Engineer: The target is the PRC barrel domain of ribosome maturation factor RimM from Listeria monocytogenes serotype 4b, and the binder is a nanobody.

Target sequence: ENEFYFHEIIGCIVVTTDGEELGEITEILTPGANDVWVVKGSDKKEKLIPYIADVVKEININDKKITIEVMEGL

Starting nanobody: QVQLVEYGGGSVQAGGYLRLSCVASGSLSNLLLVGWYRQAPGKERELVASIFIDGSTGYADSVKGRFTISRDNAKNTVYLQMNSLKPEDTAVYYCAAVDRYNILKQYWGQGTQVTVSS

Predicted complex (target, then binder):
Amino acid sequence: ENEFYFHEIIGCIVVTTDGEELGEITEILTPGANDVWVVKGSDKKEKLIPYIADVVKEININDKKITIEVMEGL
Amino acid sequence: QVQLVEYGGGSVQAGGYLRLSCVASGSLSNLLLVGWYRQAPGKERELVASIFIDGSTGYADSVKGRFTISRDNAKNTVYLQMNSLKPEDTAVYYCAAVDRYNILKQYWGQGTQVTVSS
């Protein structure tokens, strides 16, 4: 029920629940159990975002927006 | 902070093999995932393999079936076994890791050169 086509995820903008925009998903790595999204920001830095429920809170394909929560910090 | 150092790069002929190592300065149990990127001259970086803390692995289509990522928790080391190498695999290979407790904290190694000649 949370399964999406590759092309629907590529291009989505990733934001955190507190409003920080991380960038655009440019690549999906599919390790079998959990995908890893490659997110590229405007500074051209890349971040690896795991597609797991503790991290990914909302996927809005129509708005091309994905909301993530940073896991508990130190 | 976690430091990552890559080893094992070098030159081989097409069809050959290499094994890269990524040594972490701390326990791998503090890392949610470790991945291998590569960057060829004039190209964007490409994530080629990843391994999660639970042991699950992933691969880019371009390397699936030829590359294998693995780890040795006792040595705080993640490996990339690269078989059936092609000239297109020529790149600097970097390991990267995501902090288990803050996914915005991500660590990068300095890179190791892999050259595959035809």
């Amino acid at each position: 029920e949370n399964e999406f086509y590759f092309h629907e995820i590529i291009g989505c903008i990733v934001v955190t629940t507190d409003g920080e925009e991380l960038g655009e998903i440019t690549e999906i790595l599919t390790p079998g159990a959990n995908d890893v999204w490659v997110v590229k920001g405007s500074d051209k830095k890349e971040k690896l975002i795991p597609y797991i429920a503790d991290v990914v809170k909302e996927i809005n394909i129509n708005d091309k927006k994905i909301t993530i929560e940073v896991m508990e910090g130190l | 902070q976690v430091q990552l150092v890559e080893y094992g790069g070098g030159s081989v002929q097409a069809g050959g093999y290499l094994r890269l190592s990524c040594v972490a300065s701390g326990s791998l149990s503090n890392l949610l995932l470790v991945g291998w990127y590569r960057q060829a001259p004039g190209k964007e970086r490409e994530l080629v393999a990843s391994i999660f803390i639970d042991g699950s692995t992933g691969y880019a289509d371009s390397v699936k079936g030829r590359f294998t990522i693995s780890r040795d928790n006792a040595k705080n080391t993640v490996y990339l076994q690269m078989n059936s190498l092609k000239p297109e695999d020529t790149a600097v290979y970097y390991c990267a890791a995501v902090d288990r407790y803050n996914i915005l904290k991500q660590y990068w190694g300095q890179g190791t050169q892999v050259t595959v000649s035809s």

Where is the site?

Analyst: All structures and outcomes here are computed predictions, untested by experiment. The site centers on hydrophobic strand residues of the target, including L29, V36, V38, L48 and P50. Neighboring loops contribute V55, V70, M71 and the acidic E46 and E72. The nanobody covers this surface with all three CDR loops and part of its framework. Numbering is sequential along each chain, with no antibody scheme. Each variant edits the parent, meaning the best nanobody so far.

Engineer: What happens with L33G, S50T, Y101L and Q106S together?

Analyst: In CDR1, L33 rests on target L48 and P50. In CDR3, Q106 lies against target K47 and hydrogen-bonds to the L48 backbone. S50 in CDR2 grazes target L29 and V36, and Y101 in CDR3 skims the target's C-terminal tail. This variant is predicted to weaken binding greatly, and it has no reliable pose. Shortening two contacting side chains may be responsible, but the four edits cannot be separated.

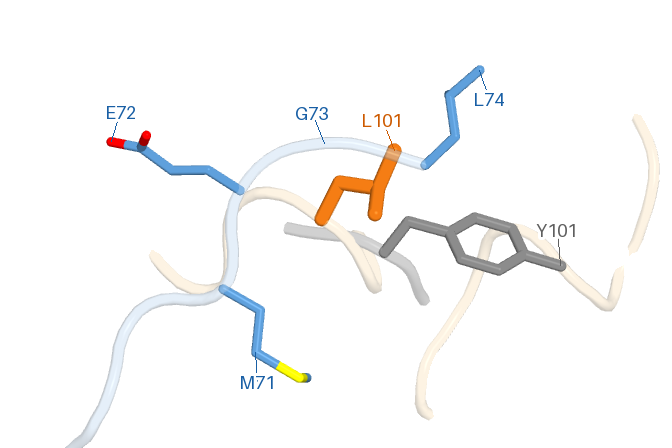
Y101L beside target M71, E72, G73 and L74, with the old side chain gray, the new one orange and target residues blue. The close-ups each come from a single predicted structure, whose polar contacts are dashed; the text follows the consensus of the predictions, so the two can differ.

Engineer: And G58M with Y101K?

Analyst: G58 in CDR2 lightly touches target L29 and P31, while Y101 brushes the tail. The variant is expected to be a much weaker binder. Its placement is uncertain. Methionine may crowd a spot that suits glycine, though either edit could contribute.

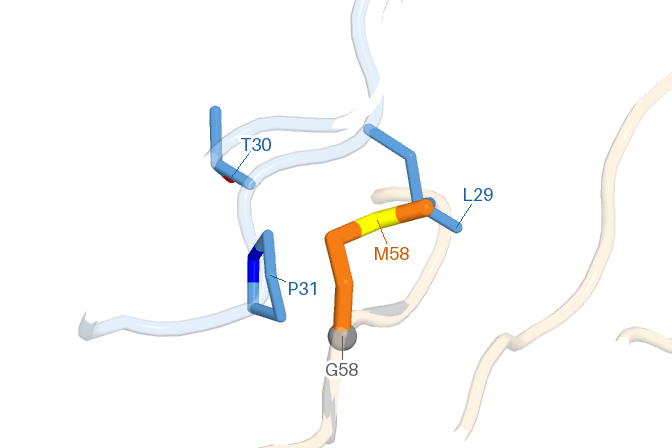
G58M, overlaid on the parent's pose, near target L29, T30 and P31.

Engineer: What about G58D alone?

Analyst: Replacing that same glycine beside target L29 and P31 is predicted to diminish binding sharply. No dependable pose emerges. Since both variants with a side chain here fare badly, the position may need glycine's small size or backbone freedom.

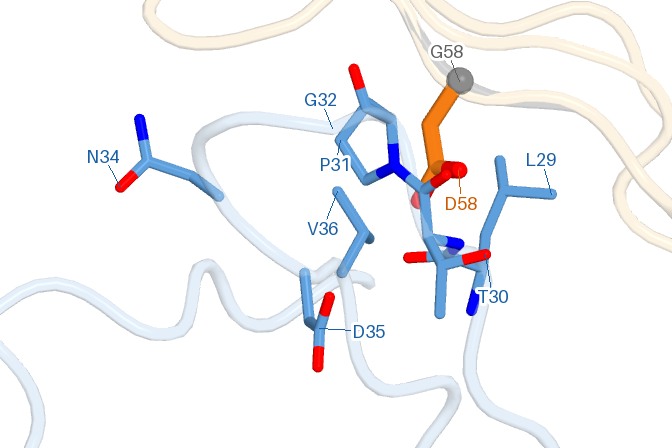
G58D, overlaid on the parent's pose, near target L29, P31, D35 and V36.

Engineer: How does Q106L fare?

Analyst: The glutamine meets target K47 and the backbone of L48. Swapping it is predicted to weaken binding severely, leaving the complex unresolved. Leucine's side chain cannot form a hydrogen bond, which suggests that this polar link to the target strand is an anchor.

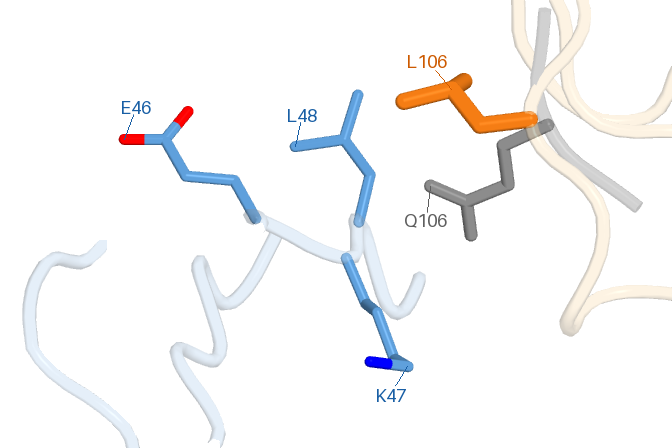
Q106L beside target E46, K47 and L48.

Engineer: What does S56P do?

Analyst: S56 in CDR2 just reaches target A33 and N34. Predicted binding is about the same, so the parent stays. Proline settles against target A33, but this peripheral contact apparently adds little.

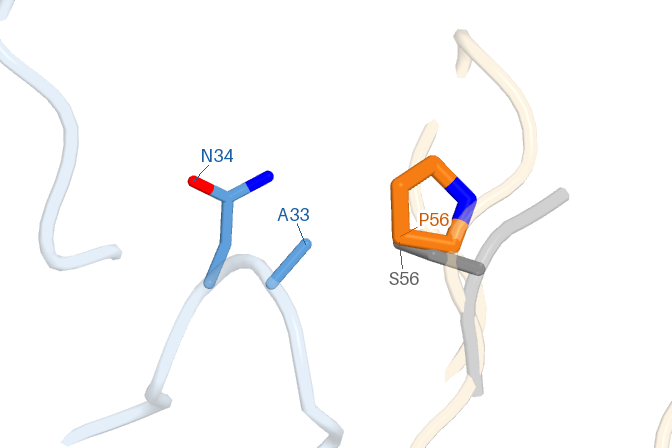
S56P beside target A33 and N34.

Engineer: And K105R?

Analyst: K105 in CDR3 has no lasting contact with the target. The edit is predicted to leave binding essentially unchanged and is not kept. Arginine finds no steady partner either, as might be expected for a like-charged swap outside the interface. Binder L33 loses its contact with target L48, at no evident cost.

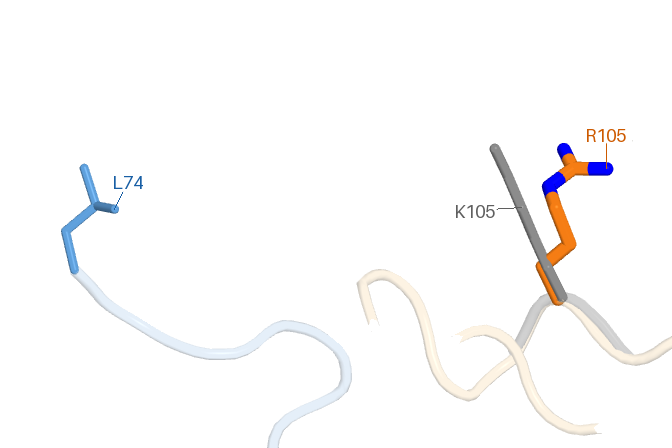
K105R shown with target L74.

Engineer: What about L33A?

Analyst: L33 sits on target L48 and P50. With alanine there, the nanobody is expected to be a far weaker binder, and it cannot be placed with confidence. A methyl group is probably too short to cover this hydrophobic patch.

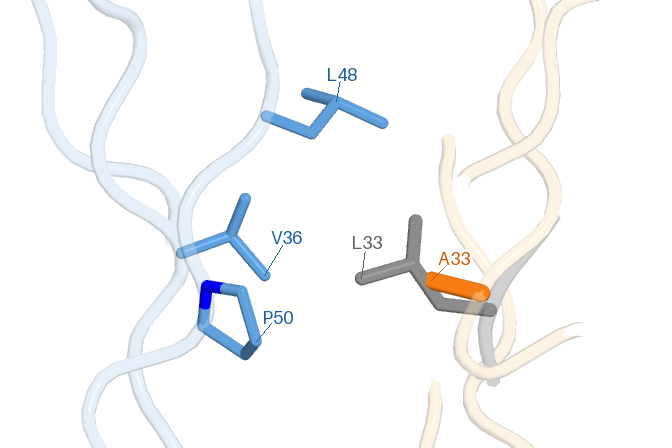
L33A beside target V36, L48 and P50.

Engineer: How about L32M with Y59L?

Analyst: L32 in CDR1 leans on target P50, and Y59 in CDR2 grazes target L29. Binding is predicted to hold roughly level, and neither edit is retained. M32 only brushes target P50 and I52, while L59 remains marginal. Both positions seem to tolerate some change.

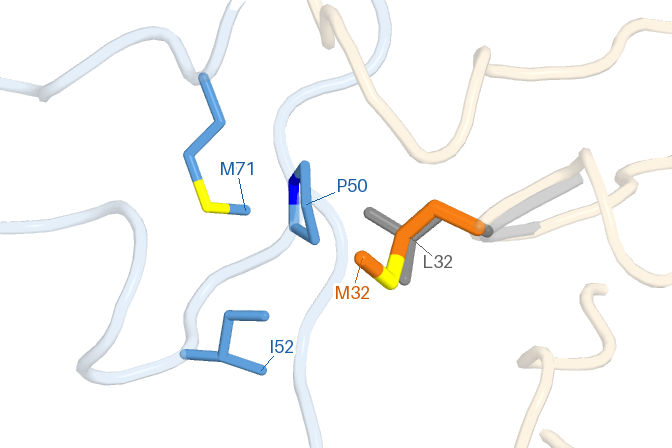
L32M beside target P50, I52 and M71.

Engineer: What comes of N102Y?

Analyst: N102 in CDR3 makes glancing contact with target V70, M71 and E72. The variant is expected to bind about as well as the parent, which stays. Tyrosine lies against target V70 and M71, and binder Y37 gains a hydrogen bond to target E46. Added contacts need not improve predicted binding.

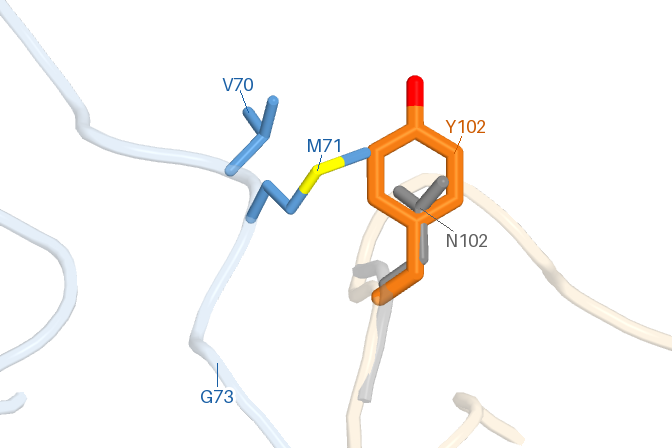
N102Y beside target V70, M71 and G73.

Engineer: What about S56P, Y59T, Y101K and I103L together?

Analyst: S56, Y59 and Y101 touch the target only lightly, whereas I103 in CDR3 rests on target V55 and V70. This set is predicted to strengthen binding and becomes the parent. L103 keeps those contacts, reaches target P50 and forms a backbone-to-backbone hydrogen bond with V70. K101 makes a similar bond with target E72, and framework R45 gains a salt bridge to target E46. P56 and T59 stay peripheral. Better backbone pairing along CDR3 is a plausible reason, though no single edit can take the credit.

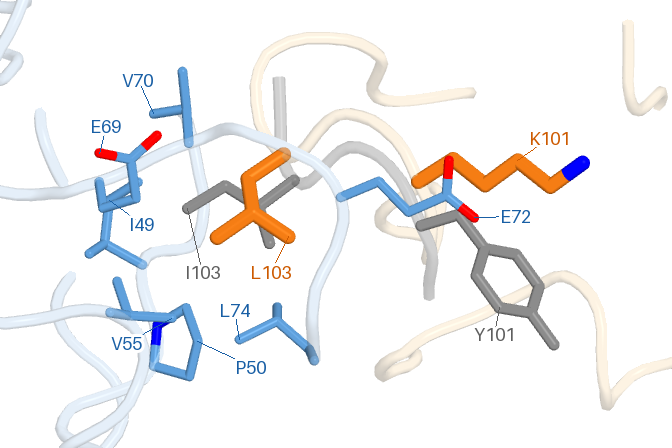
I103L and Y101K near target P50, V55, V70 and E72.

Engineer: And K101Y with L103V?

Analyst: K101 and L103 hold those backbone bonds, with the leucine against target P50, V55 and V70. The pair is predicted to diminish binding and is dropped. Both bonds disappear, Y101 rests on target G73, and V103 retains only V70. Binder L33 and L47 lose contact with target L48, although L47 gains target V36. The CDR3 pairing appears to depend on the side chains it carries.

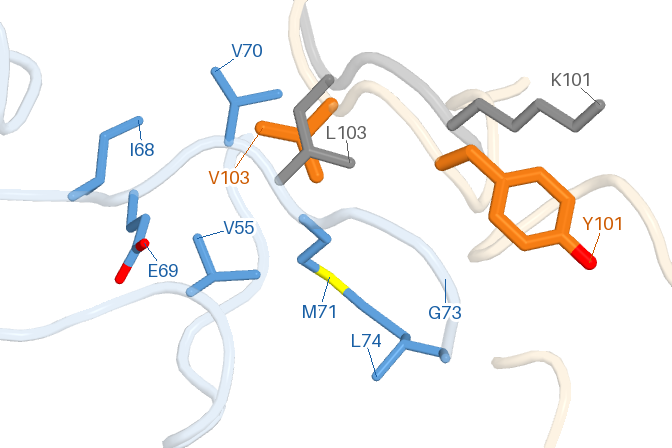
L103V and K101Y near target V55, V70, M71 and G73.

Engineer: What does L103F do?

Analyst: The leucine contacts target P50, V55 and V70. Phenylalanine is predicted to weaken binding greatly. It loses target P50, yet keeps V55, V70 and the backbone bond, and adds M71 and E72. These contacts do not explain so large a drop, though the rigid ring may fit poorly.

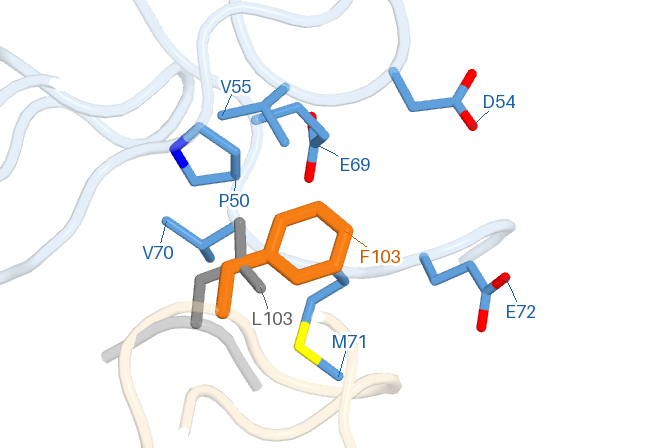
L103F among target P50, V55, V70, M71 and E72.

Engineer: How do F52L and V98A fare together?

Analyst: F52 in CDR2 covers target N34, V36 and P50, and V98 in CDR3 meets target L48. The pair is predicted to boost binding, and both edits carry forward. L52 retains only target N34, and A98 scarcely reaches L48. Elsewhere, binder L33 gains target V36 and binder Y37 gains target V38, while binder L103 and L104 lose target P50 and K47, respectively. Smaller side chains may let their neighbors settle onto the strands.

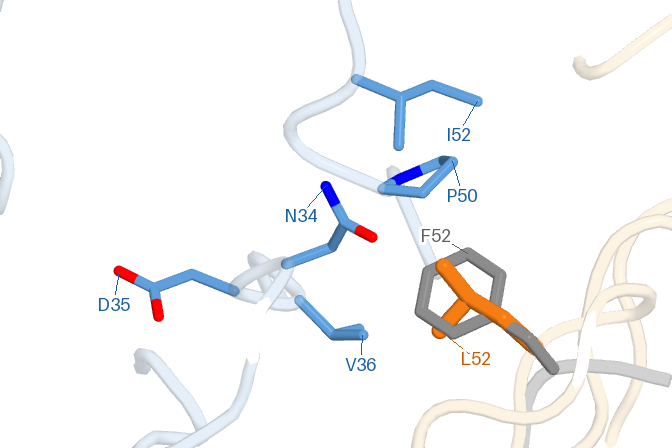
F52L beside target N34, V36 and P50.

Engineer: What about L52E, N102K, L103M and L104R?

Analyst: In this parent, L52 touches target N34 and N102 touches target M71. L103 sits on target V55 and V70, and L104 on target L22 and V70. The variant is expected to be a much weaker binder, with no trustworthy pose. Putting charges in place of two interface leucines is a likely cost, although the edits are confounded.

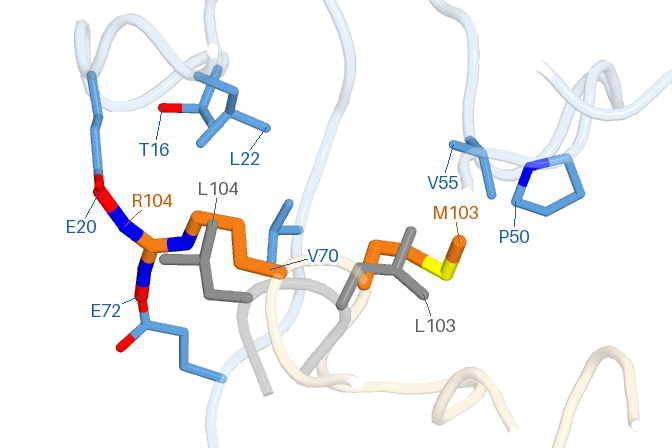
L103M and L104R near target E20, L22, V55 and V70.

Engineer: And L33I?

Analyst: L33 now contacts target V36, L48 and P50. The isoleucine variant is expected to be a stronger binder and becomes the parent. It touches the same residues, so the contacts alone do not explain the gain. Branching closer to the backbone may fit the patch better while preserving hydrophobic bulk.

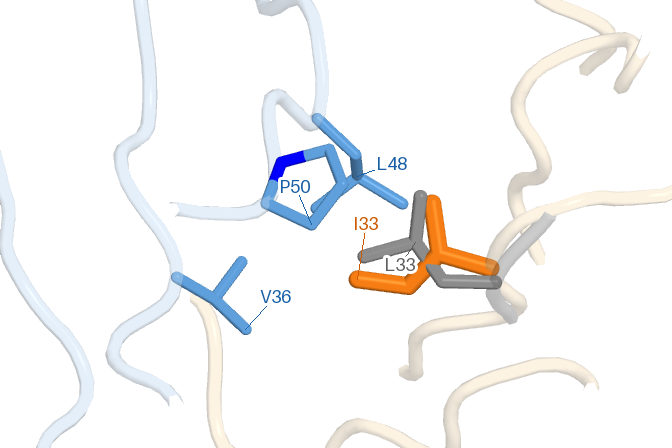
L33I beside target V36, L48 and P50.

Engineer: What happens with I33L, G35E, S50Y and L103R?

Analyst: I33 covers that patch, G35 in CDR1 grazes target L48, and S50 grazes target L29 and V36. L103 holds target V55 and V70. Together the edits are predicted to diminish binding drastically, and the pose becomes uncertain. Beyond reverting position 33, they bring charge and bulk to hydrophobic surfaces, any of which could hurt.

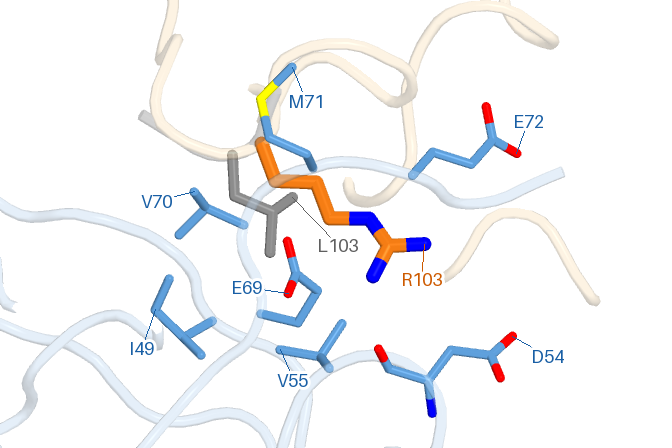
L103R, overlaid on the parent's pose, near target D54, V55, V70 and E72.

Engineer: How about L52D, A98F, R100Y and L104V?

Analyst: L52 now rests on target N34 and P50, and A98 skims target L48. R100 in CDR3 forms a salt bridge with target E72, while L104 meets target L22 and V70. This combination is predicted to weaken binding severely, with no reliable placement. Removing arginine's charge, adding an acid near target P50 and crowding target L48 are all possible causes.

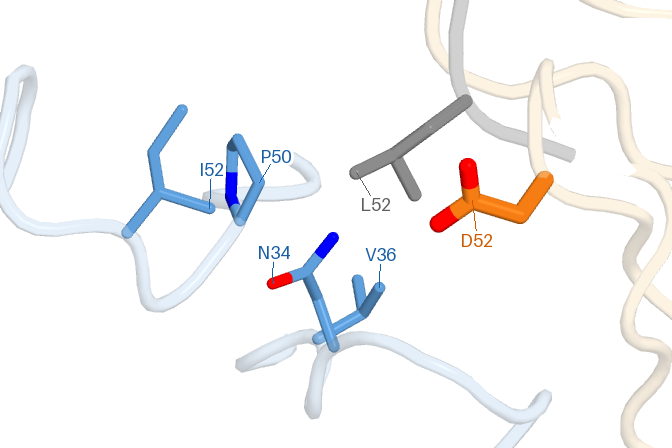
L52D beside target N34, V36, P50 and I52.

Engineer: And I33K with Q106D?

Analyst: I33 lies on target V36, L48 and P50, and Q106 contacts target K47 and the L48 backbone. The variant is expected to be a far weaker binder. No convincing pose remains. Lysine would probably bury a charge, and the shorter, charged aspartate may not reproduce glutamine's hydrogen bond.

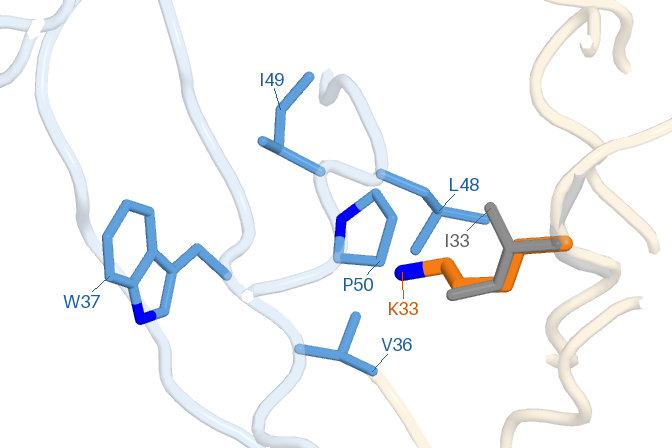
I33K, overlaid on the parent's pose, near target V36, L48 and P50.

Engineer: Which design is best overall?

Analyst: It is the parent carrying L33I, F52L, S56P, Y59T, V98A, Y101K and I103L. It is expected to be a much stronger binder than the starting nanobody, and its interface is modelled with confidence.

Final sequence: QVQLVEYGGGSVQAGGYLRLSCVASGSLSNLLIVGWYRQAPGKERELVASILIDGPTGTADSVKGRFTISRDNAKNTVYLQMNSLKPEDTAVYYCAAADRKNLLKQYWGQGTQVTVSS

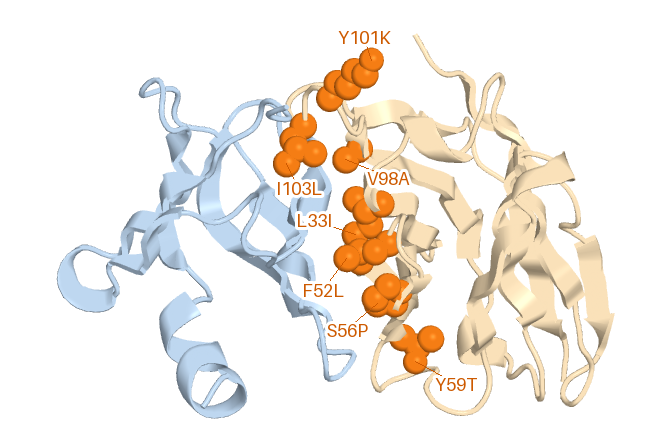
The final complex, with the target pale blue, the binder pale orange and side chains that differ from the start as orange spheres.

Engineer: What does this target want from a binder?

Analyst: The predictions favor medium-sized aliphatic side chains on its hydrophobic patches: isoleucine at binder position 33 over target V36, L48 and P50, and leucine at 103 against target V55 and V70. Binder L52, L104 and framework Y37 and L47 extend that cover, with small residues at 35, 50 and 98 apparently leaving room.

Around this core, they favor polar links: binder Q106 to the target L48 backbone, the backbones of binder K101 and L103 to target E72 and V70, and salt bridges from binder R45 and R100 to target E46 and E72. Binder positions 32, 56, 59, 102 and 105 tolerate some change. The predictions argue against alanine at 33, phenylalanine at 103, replacing G58 or Q106 and, on the evidence of combined edits only, placing charges on the hydrophobic patches.